Mutating a nanobody against an anti-sigma factor antagonist

The target, an anti-sigma factor antagonist from Fusobacteriia (possibly one domain of it): MKVSYSEDKKKKVTIVKIDGEVDVYTSISLKKELNKLLEDNKNRLLINLEKVSYMDSSGLGVLVAMLKKSRKEKGNLKITNLTESIRKIFELTRLNKFFEIFNTEAEGLKSFD

The starting nanobody, numbered sequentially along the chain: EVQLQASGGGLVQAGGSLRLSCAASGRTDDINYAAWFRQAPGKEREFVTAIDFVVDSTSYTDSVKGRFTISRDNAKNTVYLEMNSLKPEDTAVYYCATTDEWSADRYSLESFYDYWGQGTQVTVSS

Predicted starting complex, target first:
């Protein structure tokens, strides 16, 4: 699993692109990386899952934790580019109603004021 | 730290009802699940029910479905277990538990929960 970052300076949004499978082992690493962003005061996060074909309960739990932490710091965490398999997982767990989810990074960025 | 206080147990005849309460104090903002477990004399502690605070769903072990209802009152930081149509087999010490973790499938495991109440005795006589 690889994680890459870019920034939209006007919106002050950090775009996080995850590449690979998110499971019990890789989610530990993902949690550490996202926590570091929050520690650096980057609390406006757009998570692009375009290259994620598998995510289990551990990965979902990290995203839940990071959204809640971002909101406590007056930020937000939003999701873009779900693959069909990941979209089904979000629907089955009802997390599609908990997260703000967009088809593209552009749409996700527009949602941040 | 979260501290949990379970109460509301007692002696009741079969067919009767009880309402258990689990009051939480401390750092309660991060709680994602609350659950009830029970331990009958001579048995392992077993899962009864859980409520998921993230997606507002509830889960029940088969033997209590239709008879027990878990609910919460966020203003009071309290979780309830309404127990109806009680049977002698429901006799146990009931424990509430919470965690700040989220999982779609591990909520029924004791190891998933970080904080535990002291327990409250429920005795159902025939």
């Amino acid at each position: 699993m690889k994680v890459s970052y870019s920034e939209d300076k006007k919106k002050k949004v950090t775009i996080v692109k995850i590449d690979g499978e998110v499971d019990v082992y890789t989610s530990i690493s993902l949690k550490k990386e996202l926590n570091k962003l929050l520690e650096d005061n980057k609390n406006r996060l757009l998570i692009n899952l375009e290259k994620v074909s598998y995510m289990d309960s551990s990965g979902l739990g990290v995203l839940v934790a990071m959204l809640k932490k971002s909101r406590k710091e007056k930020g937000n965490l939003k999701i873009t580019n779900l693959t069909e398999s990941i979209r089904k997982i979000f629907e089955l767990t009802r997390l599609n109603k908990f997260f703000e989810i967009f088809n593209t990074e552009a749409e996700g960025l527009k949602s941040f004021d | 730290e979260v501290q949990l206080q379970a109460s509301g147990g007692g002696l009741v005849q079969a067919g009767g009802s009880l309402r258990l309460s689990c009051a939480a104090s401390g750092r309660t903002d991060d709680i994602n699940y609350a659950a009830w477990f029970r331990q009958a004399p001579g048995k392992e502690r077993e899962f009864v029910t859980a409520i998921d605070f993230v997606v507002d769903s509830t889960s029940y072990t088969d033997s209590v479905k239709g008879r027990f209802t878990i609910s919460r009152d966020n203003a009071k930081n309290t979780v309830y277990l309404e127990m109806n149509s009680l049977k002698p087999e429901d006799t146990a010490v009931y424990y509430c538990a919470t965690t700040d973790e989220w999982s779609a499938d591990r909520y029924s495991l004791e190891s998933f929960y970080d904080y535990w109440g002291q327990g409250t005795q429920v005795t159902v006589s025939s």

All structures and binding effects here were predicted by a model, not measured in experiments.

Trial 1. Scoring I31->V with D105->S suggested roughly unchanged binding, so the starting nanobody remained the parent sequence. Position 31 in CDR1 only grazed target K68, and position 105 in CDR3 only grazed target S57, both before and after. Such marginal contacts probably left little to gain or lose.

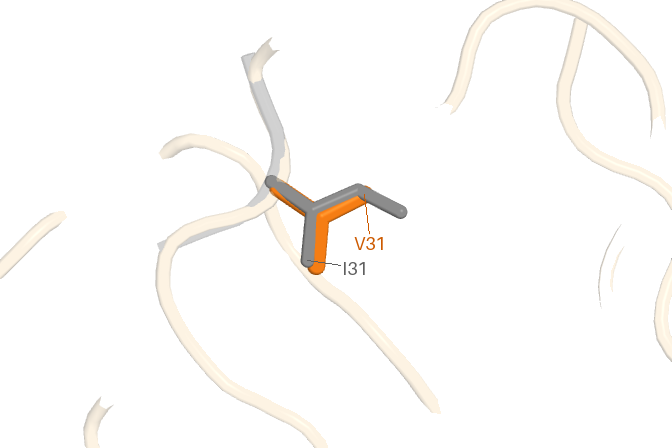
I31->V, with the old side chain gray and the new one orange; target residues, blue in other close-ups, are too distant to appear. Throughout, dashed lines are the polar contacts of just the one model drawn; the text counts only contacts that most of the models share.

Trial 2. The nanobody containing D30->T and S57->N was predicted to bind about as tightly as the parent sequence, and was not kept. In CDR1, T30 gave up a salt bridge to target K72. In CDR2, N57 turned a faint contact into hydrogen bonds with target R94 and the T93 backbone, while binder V55 came off target L95. The gains and losses may have cancelled.

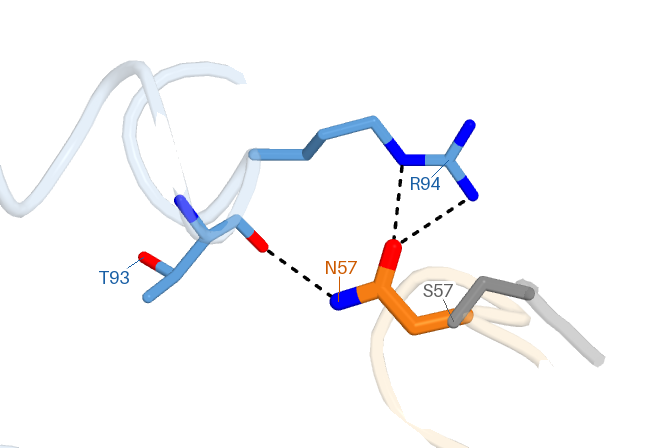
Binder S57->N beside target T93 and R94.

Trial 3. Predicted binding with V54->I and D100->L was about equal to that of the parent sequence, which stayed in place. I54 in CDR2 rested against target V64 and F98 just as valine had, suggesting room for one more carbon on a beta-branched, nonpolar side chain. Position 100 in CDR3 had no stable target contact in either form.

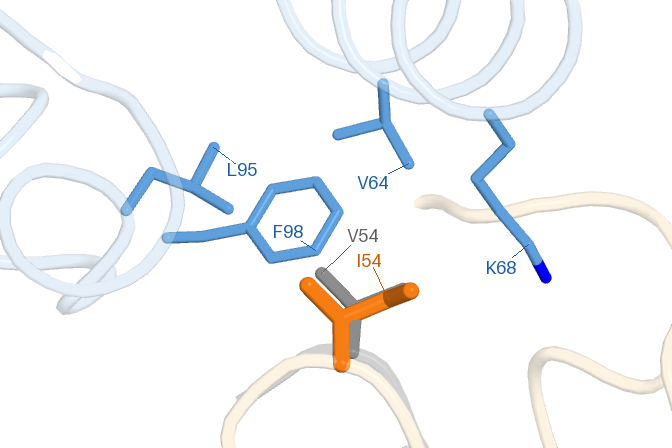
V54->I among target V64, K68, L95 and F98.

Trial 4. Scoring D29->T with V54->W suggested far poorer binding. D29 in CDR1 had only brushed target K68 and K72, whereas V54 had sat against target V64 and F98. The variant could not be placed reliably, so its contacts were unknown, but tryptophan may have been too bulky for that patch.

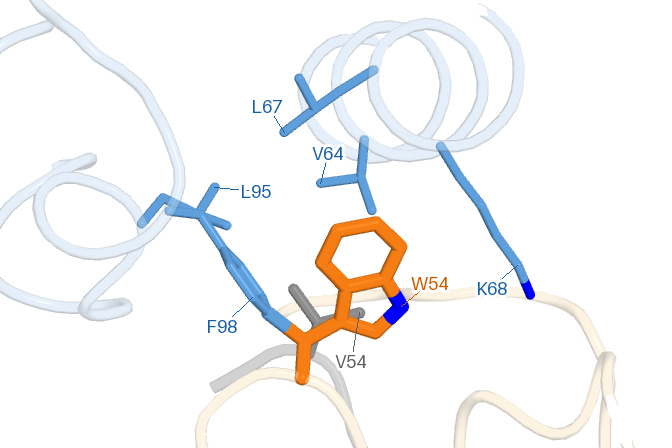
V54->W with target V64, L67, K68, L95 and F98.

Trial 5. The sequence containing N32->E and W102->L was predicted to bind much more loosely. N32 in CDR1 had hydrogen-bonded to target K68, and W102 in CDR3 had covered target L60, G61, V64, T93 and L95. No trustworthy arrangement emerged for the variant. Leucine plausibly could not replace the broad indole ring, although E32 may have contributed.

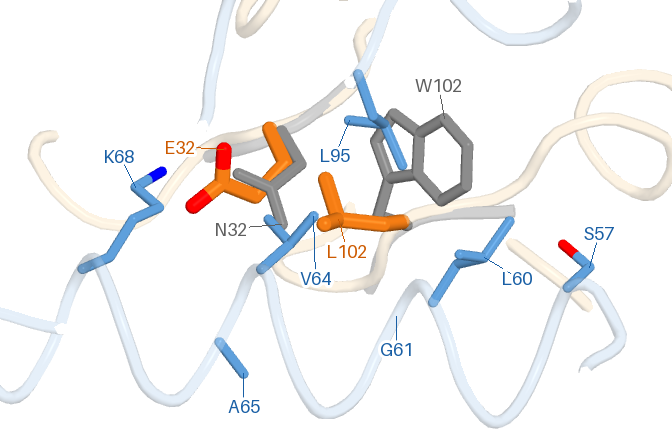
W102->L and N32->E laid onto the earlier design's pose, near target S57, L60, G61, V64, A65, K68 and L95.

Trial 6. With A104->G and D105->T, modelled binding was worse than that of the parent sequence. In this stretch of CDR3, the A104 backbone had hydrogen-bonded to target S57, with D105 just within reach of it. The new binding geometry was uncertain, so loosening of the loop by glycine was only a possible explanation.

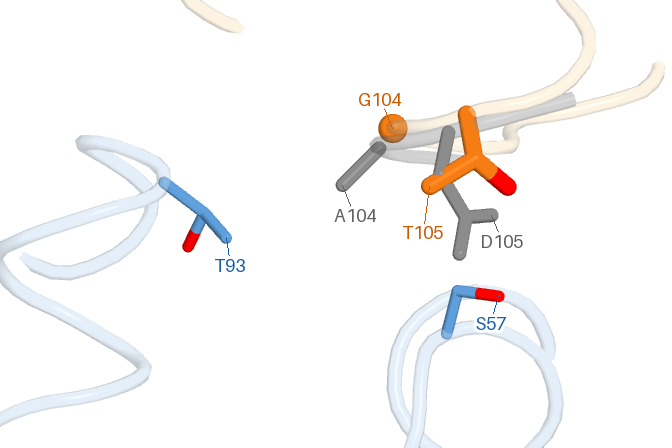
A104->G and D105->T beside target S57 and T93.

Trial 7. Scoring binder S57->G with A104->P suggested better binding, and this variant became the parent sequence. P104 nestled against target S57 and T93, while the hydrogen bonds from binder positions 103 and 104 to target S57 disappeared. G57 lost only a faint contact with target R94. Proline offers a nonpolar ring and restricts the backbone, which may have both filled the site and steadied CDR3, though neither mutation was tested alone.

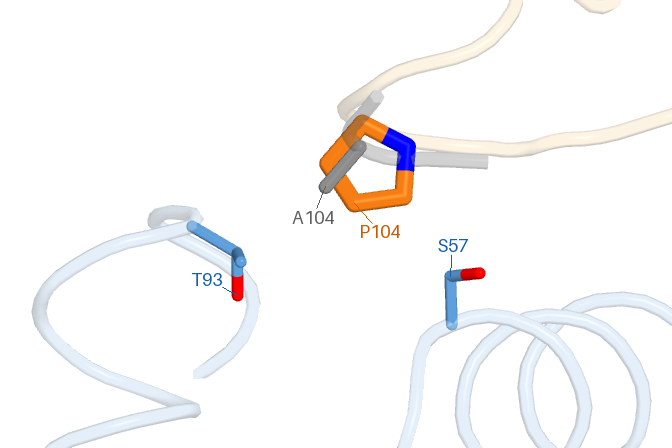
A104->P beside target S57 and T93.

Trial 8. The sequence containing N32->S and E110->A was predicted to bind more tightly, and both mutations joined G57 and P104 in the parent sequence. S32 kept the hydrogen bond to target K68 using a shorter side chain. Position 110 in CDR3 made no lasting target contact before or after, so the contacts did not explain the gain.

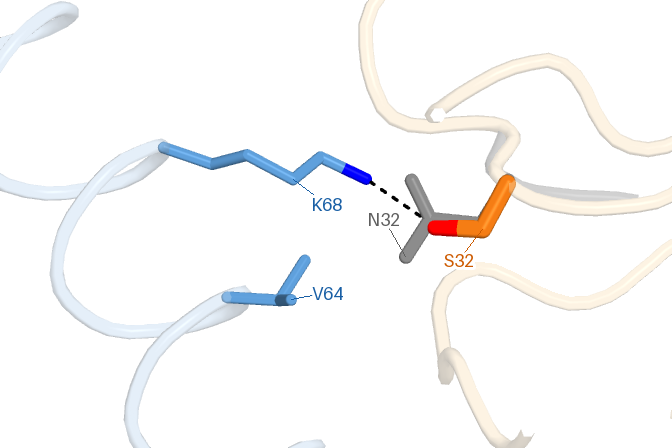
N32->S near target V64 and K68.

Trial 9. For R27->G with S103->P, expected binding fell far below that of the parent sequence. G27 removed a CDR1 positive charge near target K72, and P103 made fuller contact with target S57 than serine had. However, binder W102 and P104 both lost their packing against target T93. Two consecutive prolines may have forced CDR3 into a less suitable shape.

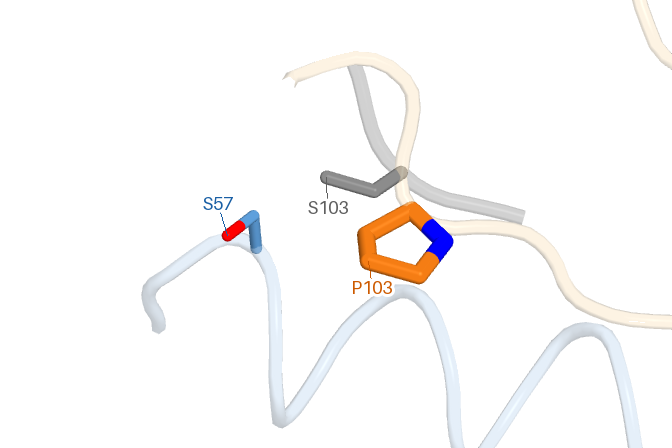
S103->P next to target S57.

Trial 10. Scoring D30->K with S32->M suggested much poorer binding. D30 had formed a salt bridge with target K72 and a backbone hydrogen bond to K68, but K30 scarcely reached either. M32 traded serine's hydrogen bond for packing against target V64, A65 and K68. Binder D29 took over the K72 salt bridge, and V55 left target L95. Adding a positive charge and removing a polar partner probably suited the two target lysines badly.

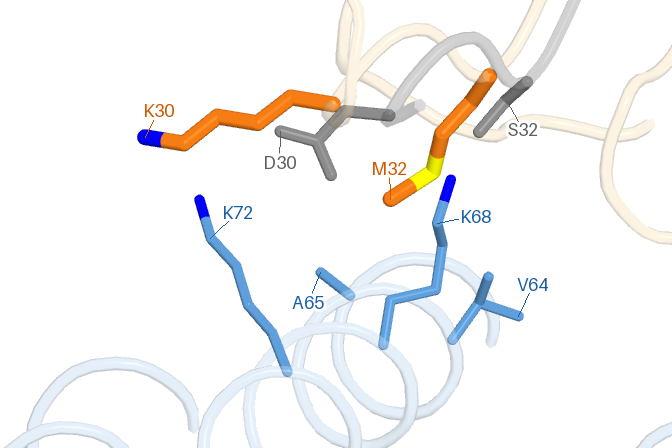
S32->M and D30->K with target V64, A65, K68 and K72.

Trial 11. The sequence containing D30->E and V54->F was predicted to bind more loosely. E30 kept aspartate's salt bridge and backbone hydrogen bond, though not its packing against target K72. F54 reached target L67, K68 and L95 as well as V64 and F98, and binder D29 gained a salt bridge to K72. Yet binder V55 shifted from target L95 to F98, and W102 lost target T93. The larger ring may have won its contacts by displacing its neighbors.

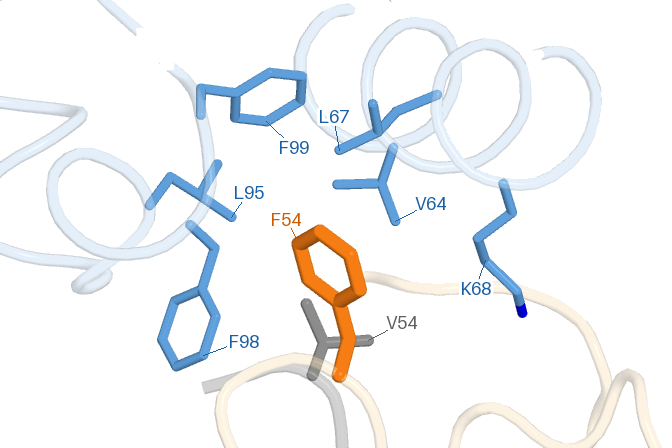
V54->F among target V64, L67, K68, L95, F98 and F99.

Trial 12. Computed binding for V54->L with V55->L was worse than that of the parent sequence. L54 held target F98 but lost V64. L55 still lay against target R94, but lost L95 and the backbone hydrogen bond to R94. Binder W102 also left target T93, while D100 gained a backbone hydrogen bond to target K68. Leucine branches farther from the backbone than valine, so shape seemed to matter here as well as hydrophobicity.

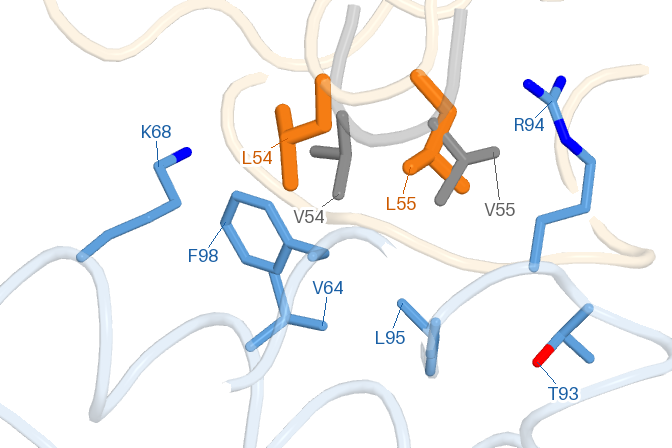
V55->L and V54->L with target V64, K68, T93, R94, L95 and F98.

Trial 13. Scoring R27->W with V55->L suggested poorer binding. W27 removed the like charge near target K72 but found no stable contact of its own. L55 again retained only its packing against target R94, and binder W102 again lost target T93. Seeing the same losses with two different companion mutations pointed toward L55 as a cause.

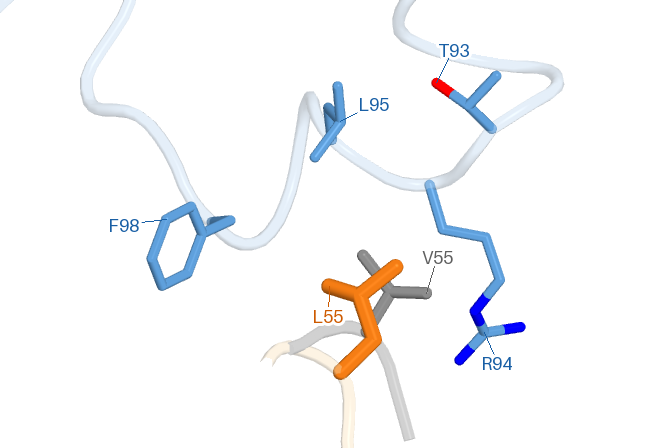
V55->L near target T93, R94, L95 and F98.

Trial 14. The sequence containing D100->S and S103->G was predicted to bind less tightly. Position 100 skimmed target K68 in both forms, and G103 gave up a slight contact with target S57. Binder P104 came away from target T93, although D29 gained a salt bridge to target K72. Since proline at 103 had also accompanied a loss at T93, serine may have been supporting the loop's shape.

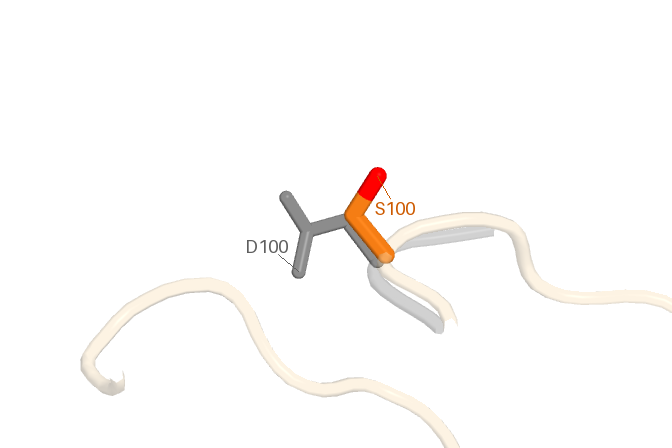
D100->S, with no target residue near enough to be drawn.

Trial 15. With V55->G and D105->W, predicted binding was far worse than that of the parent sequence. G55 preserved the backbone hydrogen bond to target R94 but had no side chain to press against R94 and L95. D105 had hydrogen-bonded to target S57 in this parent sequence, whereas W105 merely leaned on it. Either the lost nonpolar contact or the lost hydrogen bond could have mattered.

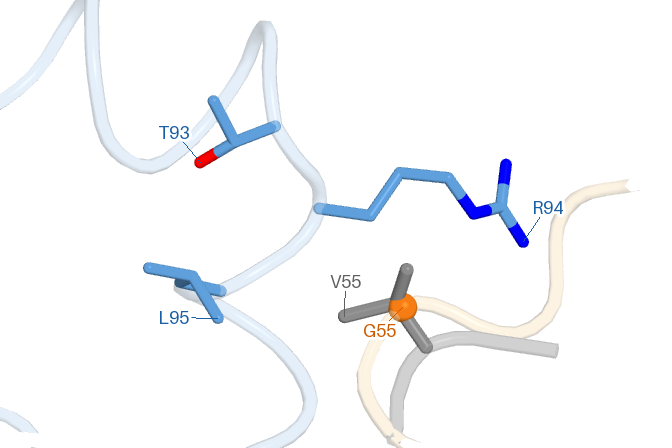
V55->G beside target T93, R94 and L95.

Trial 16. Scoring W102->Y with S103->T suggested far weaker binding. Y102 kept target V64 and L95 and picked up G61, but lost L60 and T93. T103 pressed more closely on target S57, while binder V54 lost target V64 and P104 lost target T93. As with leucine earlier, a smaller side chain at 102 seemed unable to span the patch, though T103 may also have disturbed the loop.

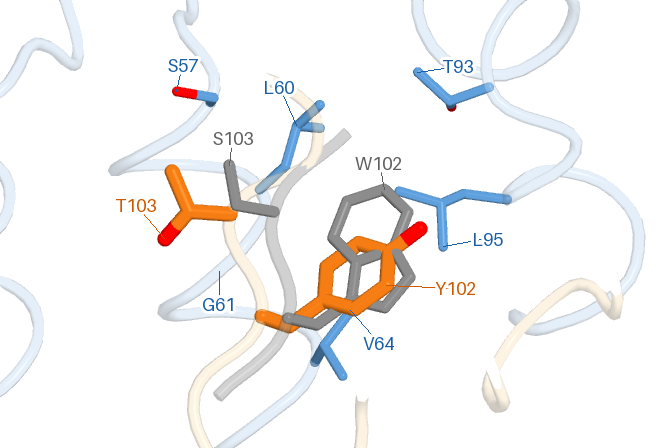
W102->Y and S103->T with target S57, L60, G61, V64, T93 and L95.

Trial 17. The sequence containing V54->T and D105->A was predicted to bind much more loosely. T54 kept target F98 but exchanged V64 for packing and a hydrogen bond with K68, and A105 lost the hydrogen bond to target S57. Binder D30 also lost its backbone bond to target K68, and V55 and W102 came off target L95 and T93, respectively. Threonine resembles valine in shape, so its hydroxyl may have drawn CDR2 away from the nonpolar surface.

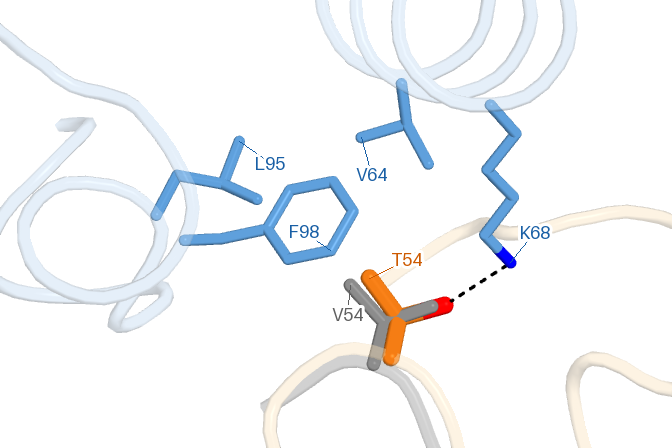
V54->T among target V64, K68, L95 and F98.

The best design came from trial 8 and carried the binder mutations N32->S, S57->G, A104->P and E110->A. It was predicted to bind far better than the starting nanobody, with moderate confidence in the modelled interface.

Final sequence: EVQLQASGGGLVQAGGSLRLSCAASGRTDDISYAAWFRQAPGKEREFVTAIDFVVDGTSYTDSVKGRFTISRDNAKNTVYLEMNSLKPEDTAVYYCATTDEWSPDRYSLASFYDYWGQGTQVTVSS

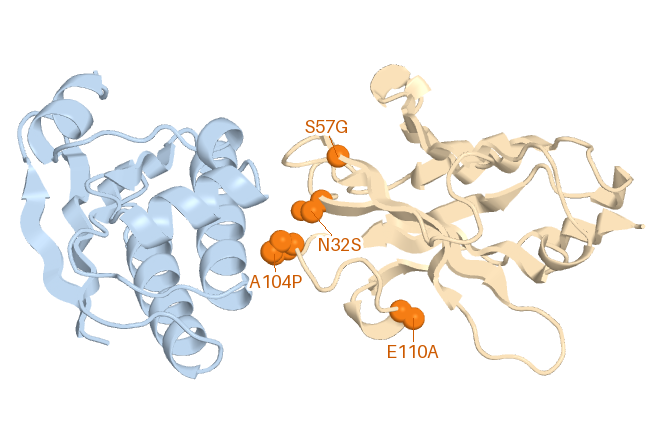
The whole final complex, with the target pale blue, the binder pale orange and the side chains that differ from the start as orange spheres.

Overall, the predictions favored a close nonpolar fit to target L60, V64, T93, L95 and F98. On the binder, that meant tryptophan at 102, valine at 55, and valine or isoleucine at 54. They also favored proline at 104 against target S57 and T93, with serine at 103 beside it. Around this core, the best design placed D30 and S32 against target K72 and K68, and D105 against target S57, although the starting nanobody had tolerated T30 and S105.

The variants the predictions disfavored carried smaller residues at 102, aromatics, leucine or threonine at 54, leucine or glycine at 55, replacements for S103, or lysine at 30 with methionine at 32. Because mutations came in pairs, each of these preferences remained an inference. Extra contacts alone were a poor guide: every variant that lost packing against target T93 had weaker predicted binding, whatever it gained elsewhere.